Nanobody variants against a DUF86 domain-containing protein

The target was a DUF86 domain-containing protein from Promicromonosporaceae: MTPRTGRLLRDLVDHADAASRLVSRGRTAYDADEMLRYAGEDLLIRLGEAVARIDRDDSSFVDQHPDLGLRRLKDARNLVAHGYDVVDPAIVWTILERHLPMVADRVRRLLDGPARPGGA

Starting nanobody (both chains numbered sequentially): EVQLVESGGGLVQPGGSLRLSCAASGFTFSRHIMSWVRQAPGKGLEWIGRIIYDFGTNYNPSLKSLVTISRDNSKNTLYLQMNSLRAEDTATYYCARDTKGSKRYGVAADIWGQGTTVTVSS

Predicted starting complex, target first:
């Protein structure tokens, strides 16, 4: 993993943390507020762009780590960013609430991958 | 060679249930959005719904209460569960590889199966 890939993965985790704060507002608030739905879509775009940059700069990384689920985030961005039709807000919510936390956890574990610092 | 092969069609009584399967081969199934479409005798194509990876499903609103679409990526198989079947559900049912899954309604597909026929009759 290159240092640039590491920085892009940390940016991804930062966007996932923002999405977690959005999800903590609850589905009822999300459904009632168009601005929260726009924010969710924007976060998916940002998450997928981080993956797209990794794919361009380190083209084997995404394919060599299918267990991280990074390809899913790129697919999710493409649902939101392409076409003139409105994406189903329930699909966006499911990605942010259910799928993104798993990807973020796996990326955090990868970023922490060296042996733990010795405190004991 | 990319193939989609539907199965599970047949004769069923009104009010009955049926599960159709679609076996996919020749492509990375989990990386594709998939749709079910049906065609009643002498009618046009009617889009039933799509499954968007493992993110969720979109359904034709008129069929939403009758159908459930699911997939098993480990078996490269798409499923259509149909319940409370009526005579008007008699049709050939096709699975399709959806090429533009951002739309709420309708289908654009590059690969189609040959279809499986469901007949709902007493």
């Amino acid at each position: 993993m290159t240092p640039r890939t590491g920085r892009l993965l940390r940016d991804l985790v930062d966007h996932a943390d923002a999405a977690s704060r959005l999800v903590s507002r609850g589905r009822t608030a999300y459904d009632a507020d168009e601005m929260l739905r726009y924010a969710g879509e924007d976060l998916l775009i940002r998450l997928g762009e981080a993956v797209a940059r990794i794919d361009r700069d380190d083209s084997s990384f995404v394919d060599q780590h299918p267990d991280l689920g990074l390809r899913r985030l790129k697919d999710a961005r493409n649902l939101v960013a392409h076409g003139y039709d409105v994406v189903d807000p329930a699909i966006v919510w499911t990605i942010l609430e259910r799928h993104l936390p798993m990807v973020a956890d796996r990326v955090r574990r990868l970023l922490d991958g060296p042996a733990r610092p010795g405190g004991a | 060679e990319v193939q989609l092969v539907e199965s599970g069609g047949g004769l069923v009584q009104p009010g009955g249930s049926l599960r159709l399967s679609c076996a996919a081969s020749g492509f990375t199934f989990s990386r594709h959005i998939m749709s079910w479409v049906r065609q009643a005798p002498g009618k046009g194509l009617e889009w039933i719904g799509r499954i968007i990876y493992d993110f969720g499903t979109n359904y034709n609103p008129s069929l939403k209460s009758l159908v459930t679409i699911s997939r098993d990526n480990s078996k490269n198989t798409l499923y259509l569960q149909m319940n409370s079947l009526r005579a008007e559900d008699t049709a050939t049912y096709y699975c399709a590889r959806d090429t533009k899954g951002s739309k709420r309604y309708g289908v654009a597909a590059d690969i189609w199966g040959q279809g499986t026929t469901v007949t709902v009759s007493s």

All structures and binding effects here came from computation, and none was measured.

Round 1 tried F55V in CDR2, and under this edit the predicted affinity moved downward. F55 had rested against target R72, A76, L79, I95 and H99, whereas the variant could not be placed reliably. Valine was probably too small to span that patch. The starting nanobody remained the working design.

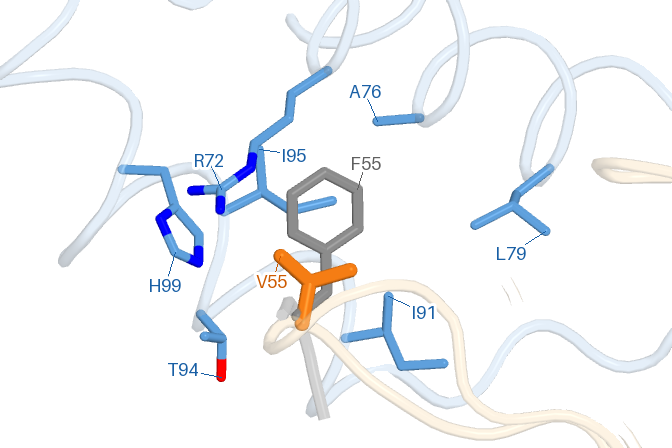
F55V beside target R72, L79, I95 and H99, with the old side chain in gray, the new one in orange and target residues in blue. Dashes in these pictures mark polar contacts in a single prediction; the text follows the consensus of the predictions, so the two can differ.

In round 2, the outcome of I52M was a predicted loss of binding. I52, in CDR2, had touched the hydrophobic target residues L79 and I91. No dependable pose emerged with methionine, whose longer, more flexible chain may have fitted there less well than a branched one.

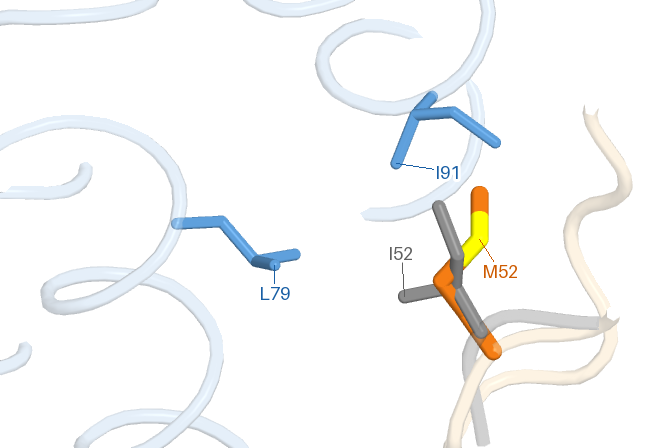
I52M near target L79 and I91, with the variant overlaid on the earlier pose.

Round 3 tested F55Y, which was flagged for lower predicted affinity. The edit added only a hydroxyl to the ring lying against target A76, L79 and I95, yet the binding geometry became uncertain. That largely nonpolar site may have lacked room or a partner for a polar group.

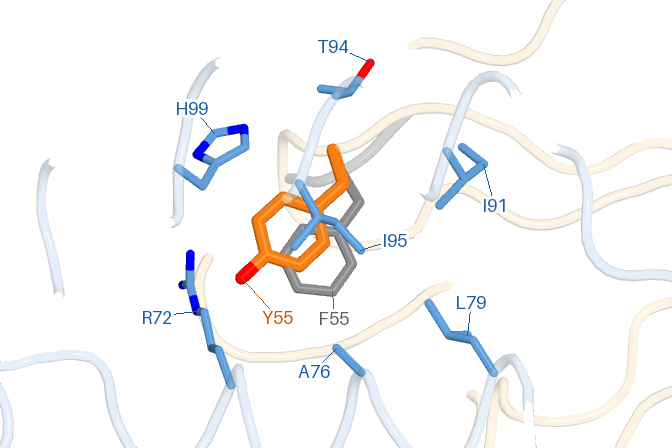
F55Y among target R72, A76, L79, I95 and H99.

What N58K produced in round 4 was weaker predicted binding. N58, in CDR2, had hydrogen-bonded to target D88. Lysine might have been expected to pair with that acid, but the variant had no well-defined pose, suggesting that a short polar side chain mattered more than opposite charge.

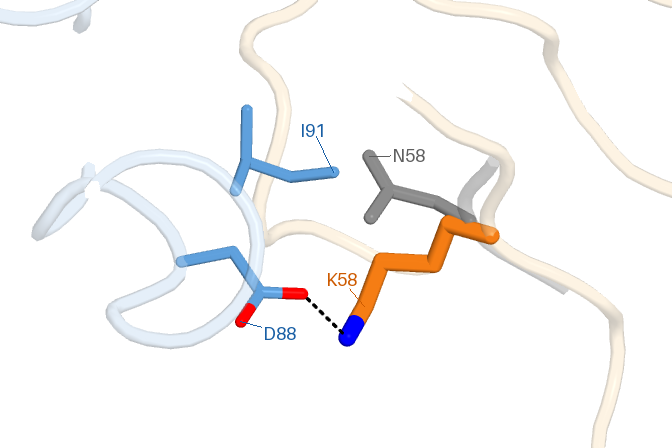
N58K next to target D88 and I91.

Round 5 made D54Y in CDR2, which basically pushed predicted binding downward. D54 had formed a salt bridge with target R72 and a backbone hydrogen bond with target H99. Tyrosine removed the negative charge and added bulk, either of which could explain why the complex was no longer modelled with confidence. The working design was still the starting sequence.

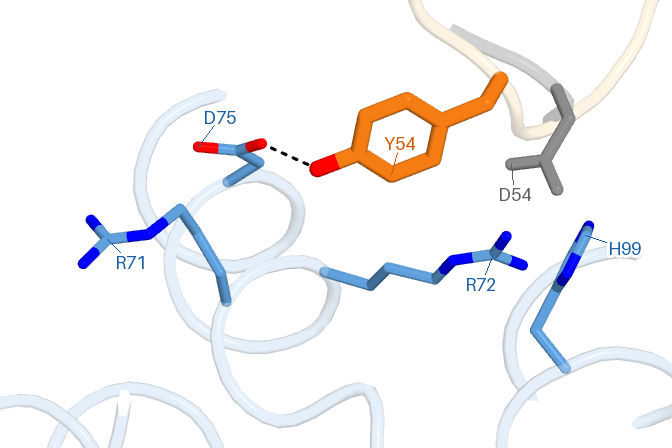
D54Y with target R71, R72, D75 and H99.

Round 6 combined F29L in CDR1 with I52V, and under the pair the predicted affinity moved upward. Neither F29 nor L29 made steady contact with the target, while V52 kept target L79 and let go of I91. The pose shifted: binder R50 reached target L79, and binder Y53 gained contact with target R72 and a hydrogen bond to target D75. Binder R31 lost its salt bridge to target D75 but also left the like-charged target R71. The smaller valine may have allowed this reseating, although neither edit was tested alone. Both entered the working design.

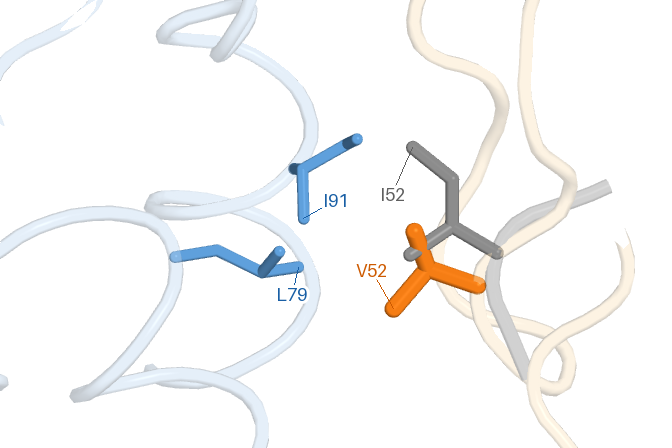
I52V beside target L79 and I91.

The outcome of Y53R, in round 7, was a large predicted loss of binding. Y53, in CDR2, had lain against target R72 while hydrogen-bonding to D75, and the variant could not be positioned with any certainty. Arginine gave up the aromatic ring and probably brought a positive charge too close to target R72.

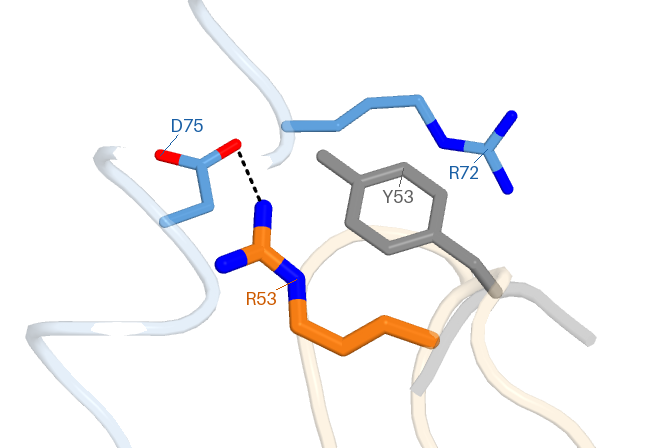
Y53R with target R72 and D75.

Round 8 paired Y53Q with K100W in CDR3, and the variant was flagged for a steep fall in predicted affinity. It lacked both the tyrosine that had engaged target R72 and D75 and the lysine that had sat near the like-charged target R71. No trustworthy pose resulted. Loss of the tyrosine was a plausible cause, but its effect could not be separated from that of the bulky tryptophan.

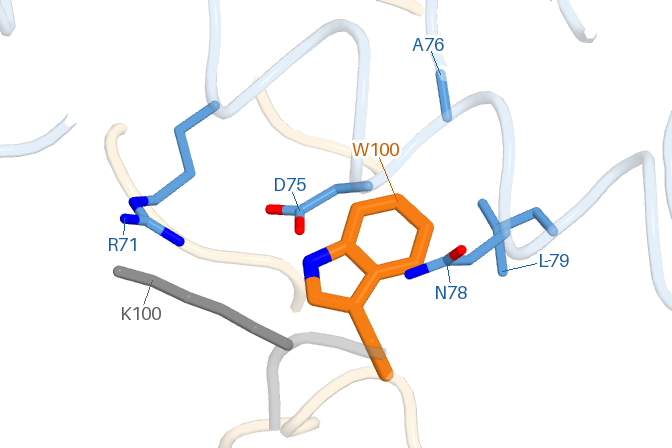
K100W near target R71, D75, N78 and L79, with the variant overlaid on the earlier pose.

What F55M produced in round 9 was much weaker predicted binding. In the working design F55 lay against target R72, I95 and H99; with methionine, the binder's placement was unresolved. Together with the valine and tyrosine results, this suggested that the site favored a flat, wholly nonpolar ring.

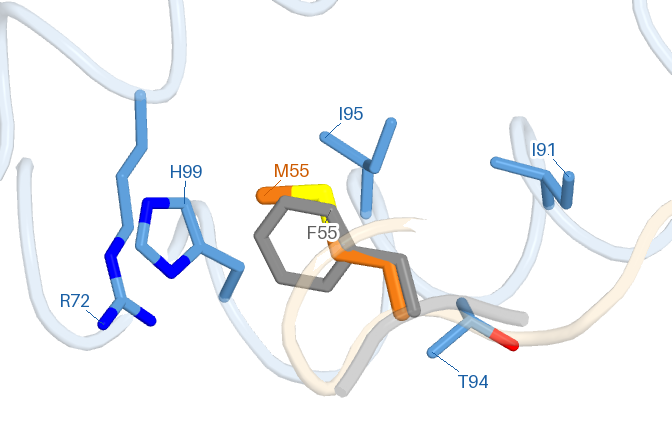
F55M among target R72, I91, T94, I95 and H99.

Round 10 made R31D in CDR1, which pushed predicted binding upward. R31 no longer had a steady target contact in the working design, and D31 only grazed target R72. Direct contacts therefore explained little, though the charge reversal may have suited the positive region around target R71 and R72. The edit was carried forward.

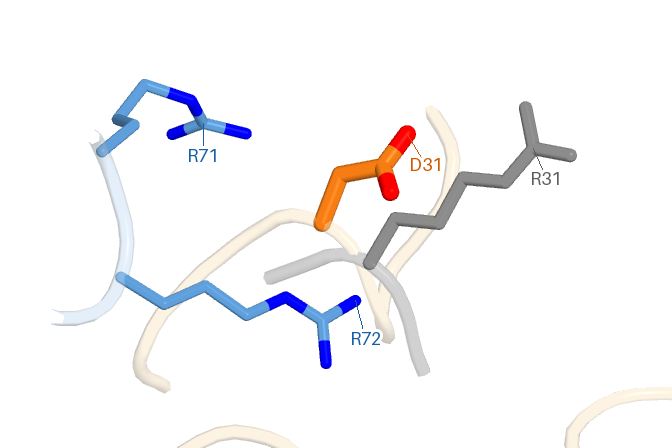
R31D near target R71 and R72.

Under G56K, in round 11, the predicted affinity moved sharply downward. G56, in CDR2, had just brushed target I91, and the lysine variant had no reliable pose. A long charged side chain may have crowded that hydrophobic residue, or the loop may have needed a backbone shape that glycine adopts most easily.

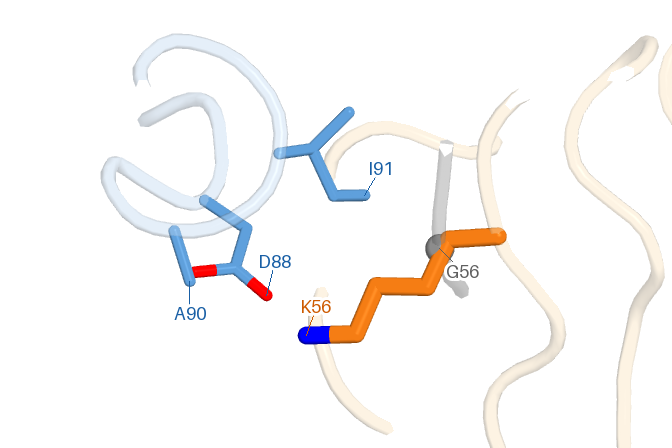
G56K beside target D88, A90 and I91.

In round 12, the outcome of K100Q was a predicted gain in binding. K100 had pressed against target R71 despite their shared positive charge, and had made a backbone hydrogen bond with target N78. Q100 instead settled against target D75, N78 and L79, with a backbone hydrogen bond to target H82. Neutral glutamine probably relieved the repulsion while staying long and polar enough for this mixed surface. It joined the working design.

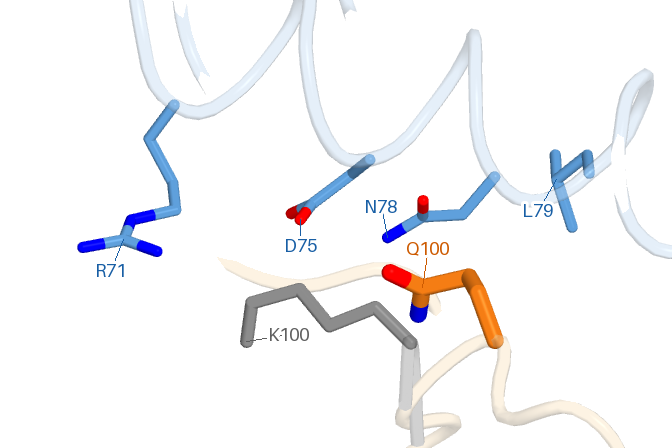
K100Q with target R71, D75, N78 and L79.

Round 13 tested Y53L, which was flagged for far lower predicted affinity. Y53 had been in contact with target R72 and D75 and had hydrogen-bonded to the latter. Leucine offered neither a ring nor a hydroxyl, which likely explained why no convincing bound arrangement was found.

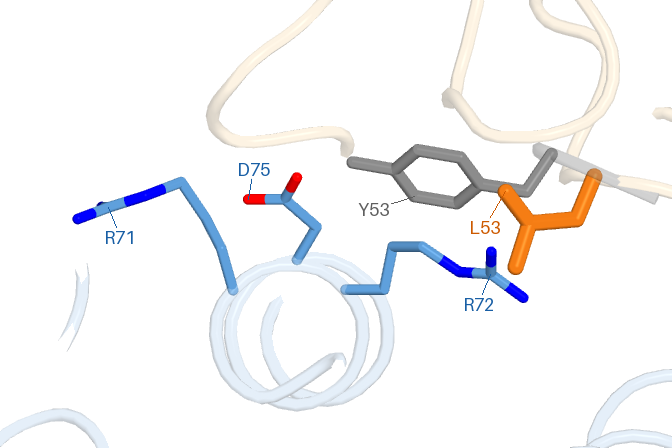
Y53L next to target R71, R72 and D75.

What K103F produced in round 14 was weaker predicted binding. K103, in CDR3, had leaned on target Y84, whereas F103 made no lasting contact with the target. The flexible lysine chain could apparently lie against that tyrosine in a way that the rigid ring could not.

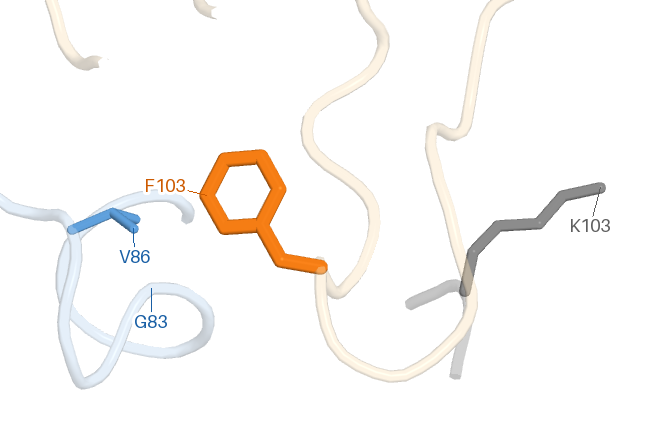
K103F near target G83 and V86, with the earlier binder overlaid on the new pose.

Round 15 made Y53M, which basically pushed predicted binding a long way down. M53 still touched target R72 and D75, but the hydrogen bond to D75 was gone. Elsewhere, binder I33 lost target D75, and target D85 lost both its contact with binder W47 and its salt bridge with binder R50. Filling the space thus seemed insufficient, and the tyrosine may have helped to align the wider interface.

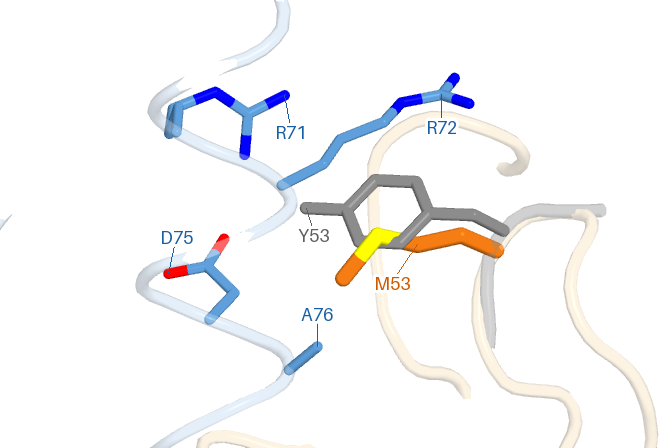
Y53M among target R71, R72, D75 and A76.

Under G101H, in round 16, the predicted affinity hardly moved. G101, in CDR3, had made a backbone hydrogen bond with target Y84, while H101 only skimmed target N78 and H82. Binder K103 lost target Y84 as binder Y105 gained target D85, so the changes may have cancelled out. The working design kept its glycine.

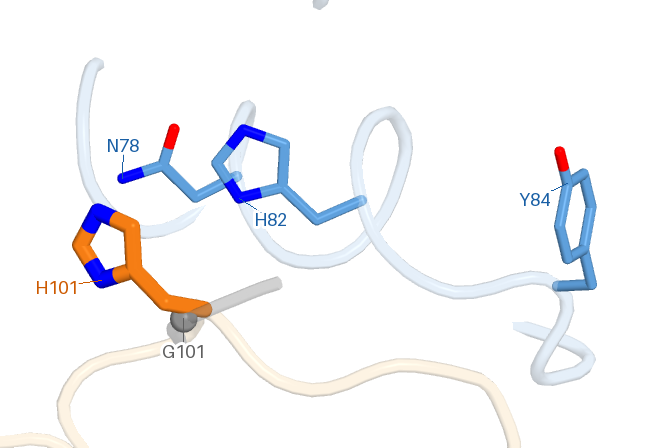
G101H with target N78, H82 and Y84.

The best design overall was the one from round 12, carrying F29L, R31D, I52V and K100Q. Its predicted binding ranked far above that of the starting nanobody, and its interface was modelled with confidence.

Final sequence: EVQLVESGGGLVQPGGSLRLSCAASGFTLSDHIMSWVRQAPGKGLEWIGRIVYDFGTNYNPSLKSLVTISRDNSKNTLYLQMNSLRAEDTATYYCARDTQGSKRYGVAADIWGQGTTVTVSS

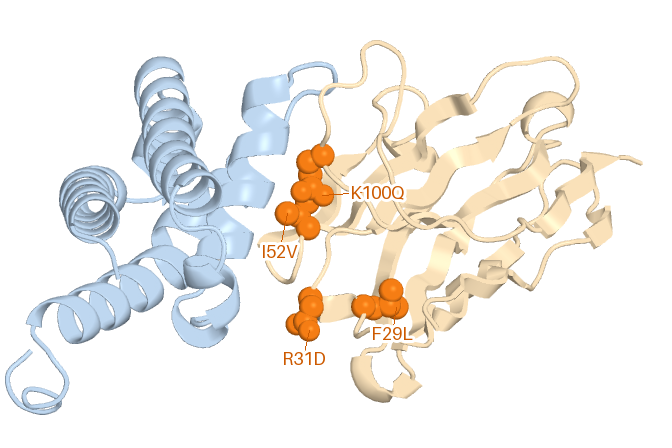
The whole final complex, with the target in pale blue, the binder in pale orange and the side chains from F29L, R31D, I52V and K100Q as orange spheres.

The predictions favored a binder whose CDR2 carried the interface against the target's helices. That meant tyrosine at binder position 53 to lie against target R72 and hydrogen-bond to D75, aspartate at 54 to pair with target R72, and phenylalanine at 55 to cover target R72, T94, I95 and H99. A small branched residue at 52 suited target L79 and I91, although valine was only assessed alongside F29L. Glycine at 56 and asparagine at 58 were each preferred to lysine. Along the target's loop, binder W47 and R50 held D85, binder N58 bonded to the V86 backbone, and binder G101 and K103 met Y84, with position 101 also tolerating histidine.

Near target R71 and R72, the predictions favored less positive charge on the binder, with an acid at 31 and a neutral polar side chain at 100. They argued against basic residues facing those arginines, methionine at 52, phenylalanine at 103 and every replacement tried for binder Y53, D54 and F55.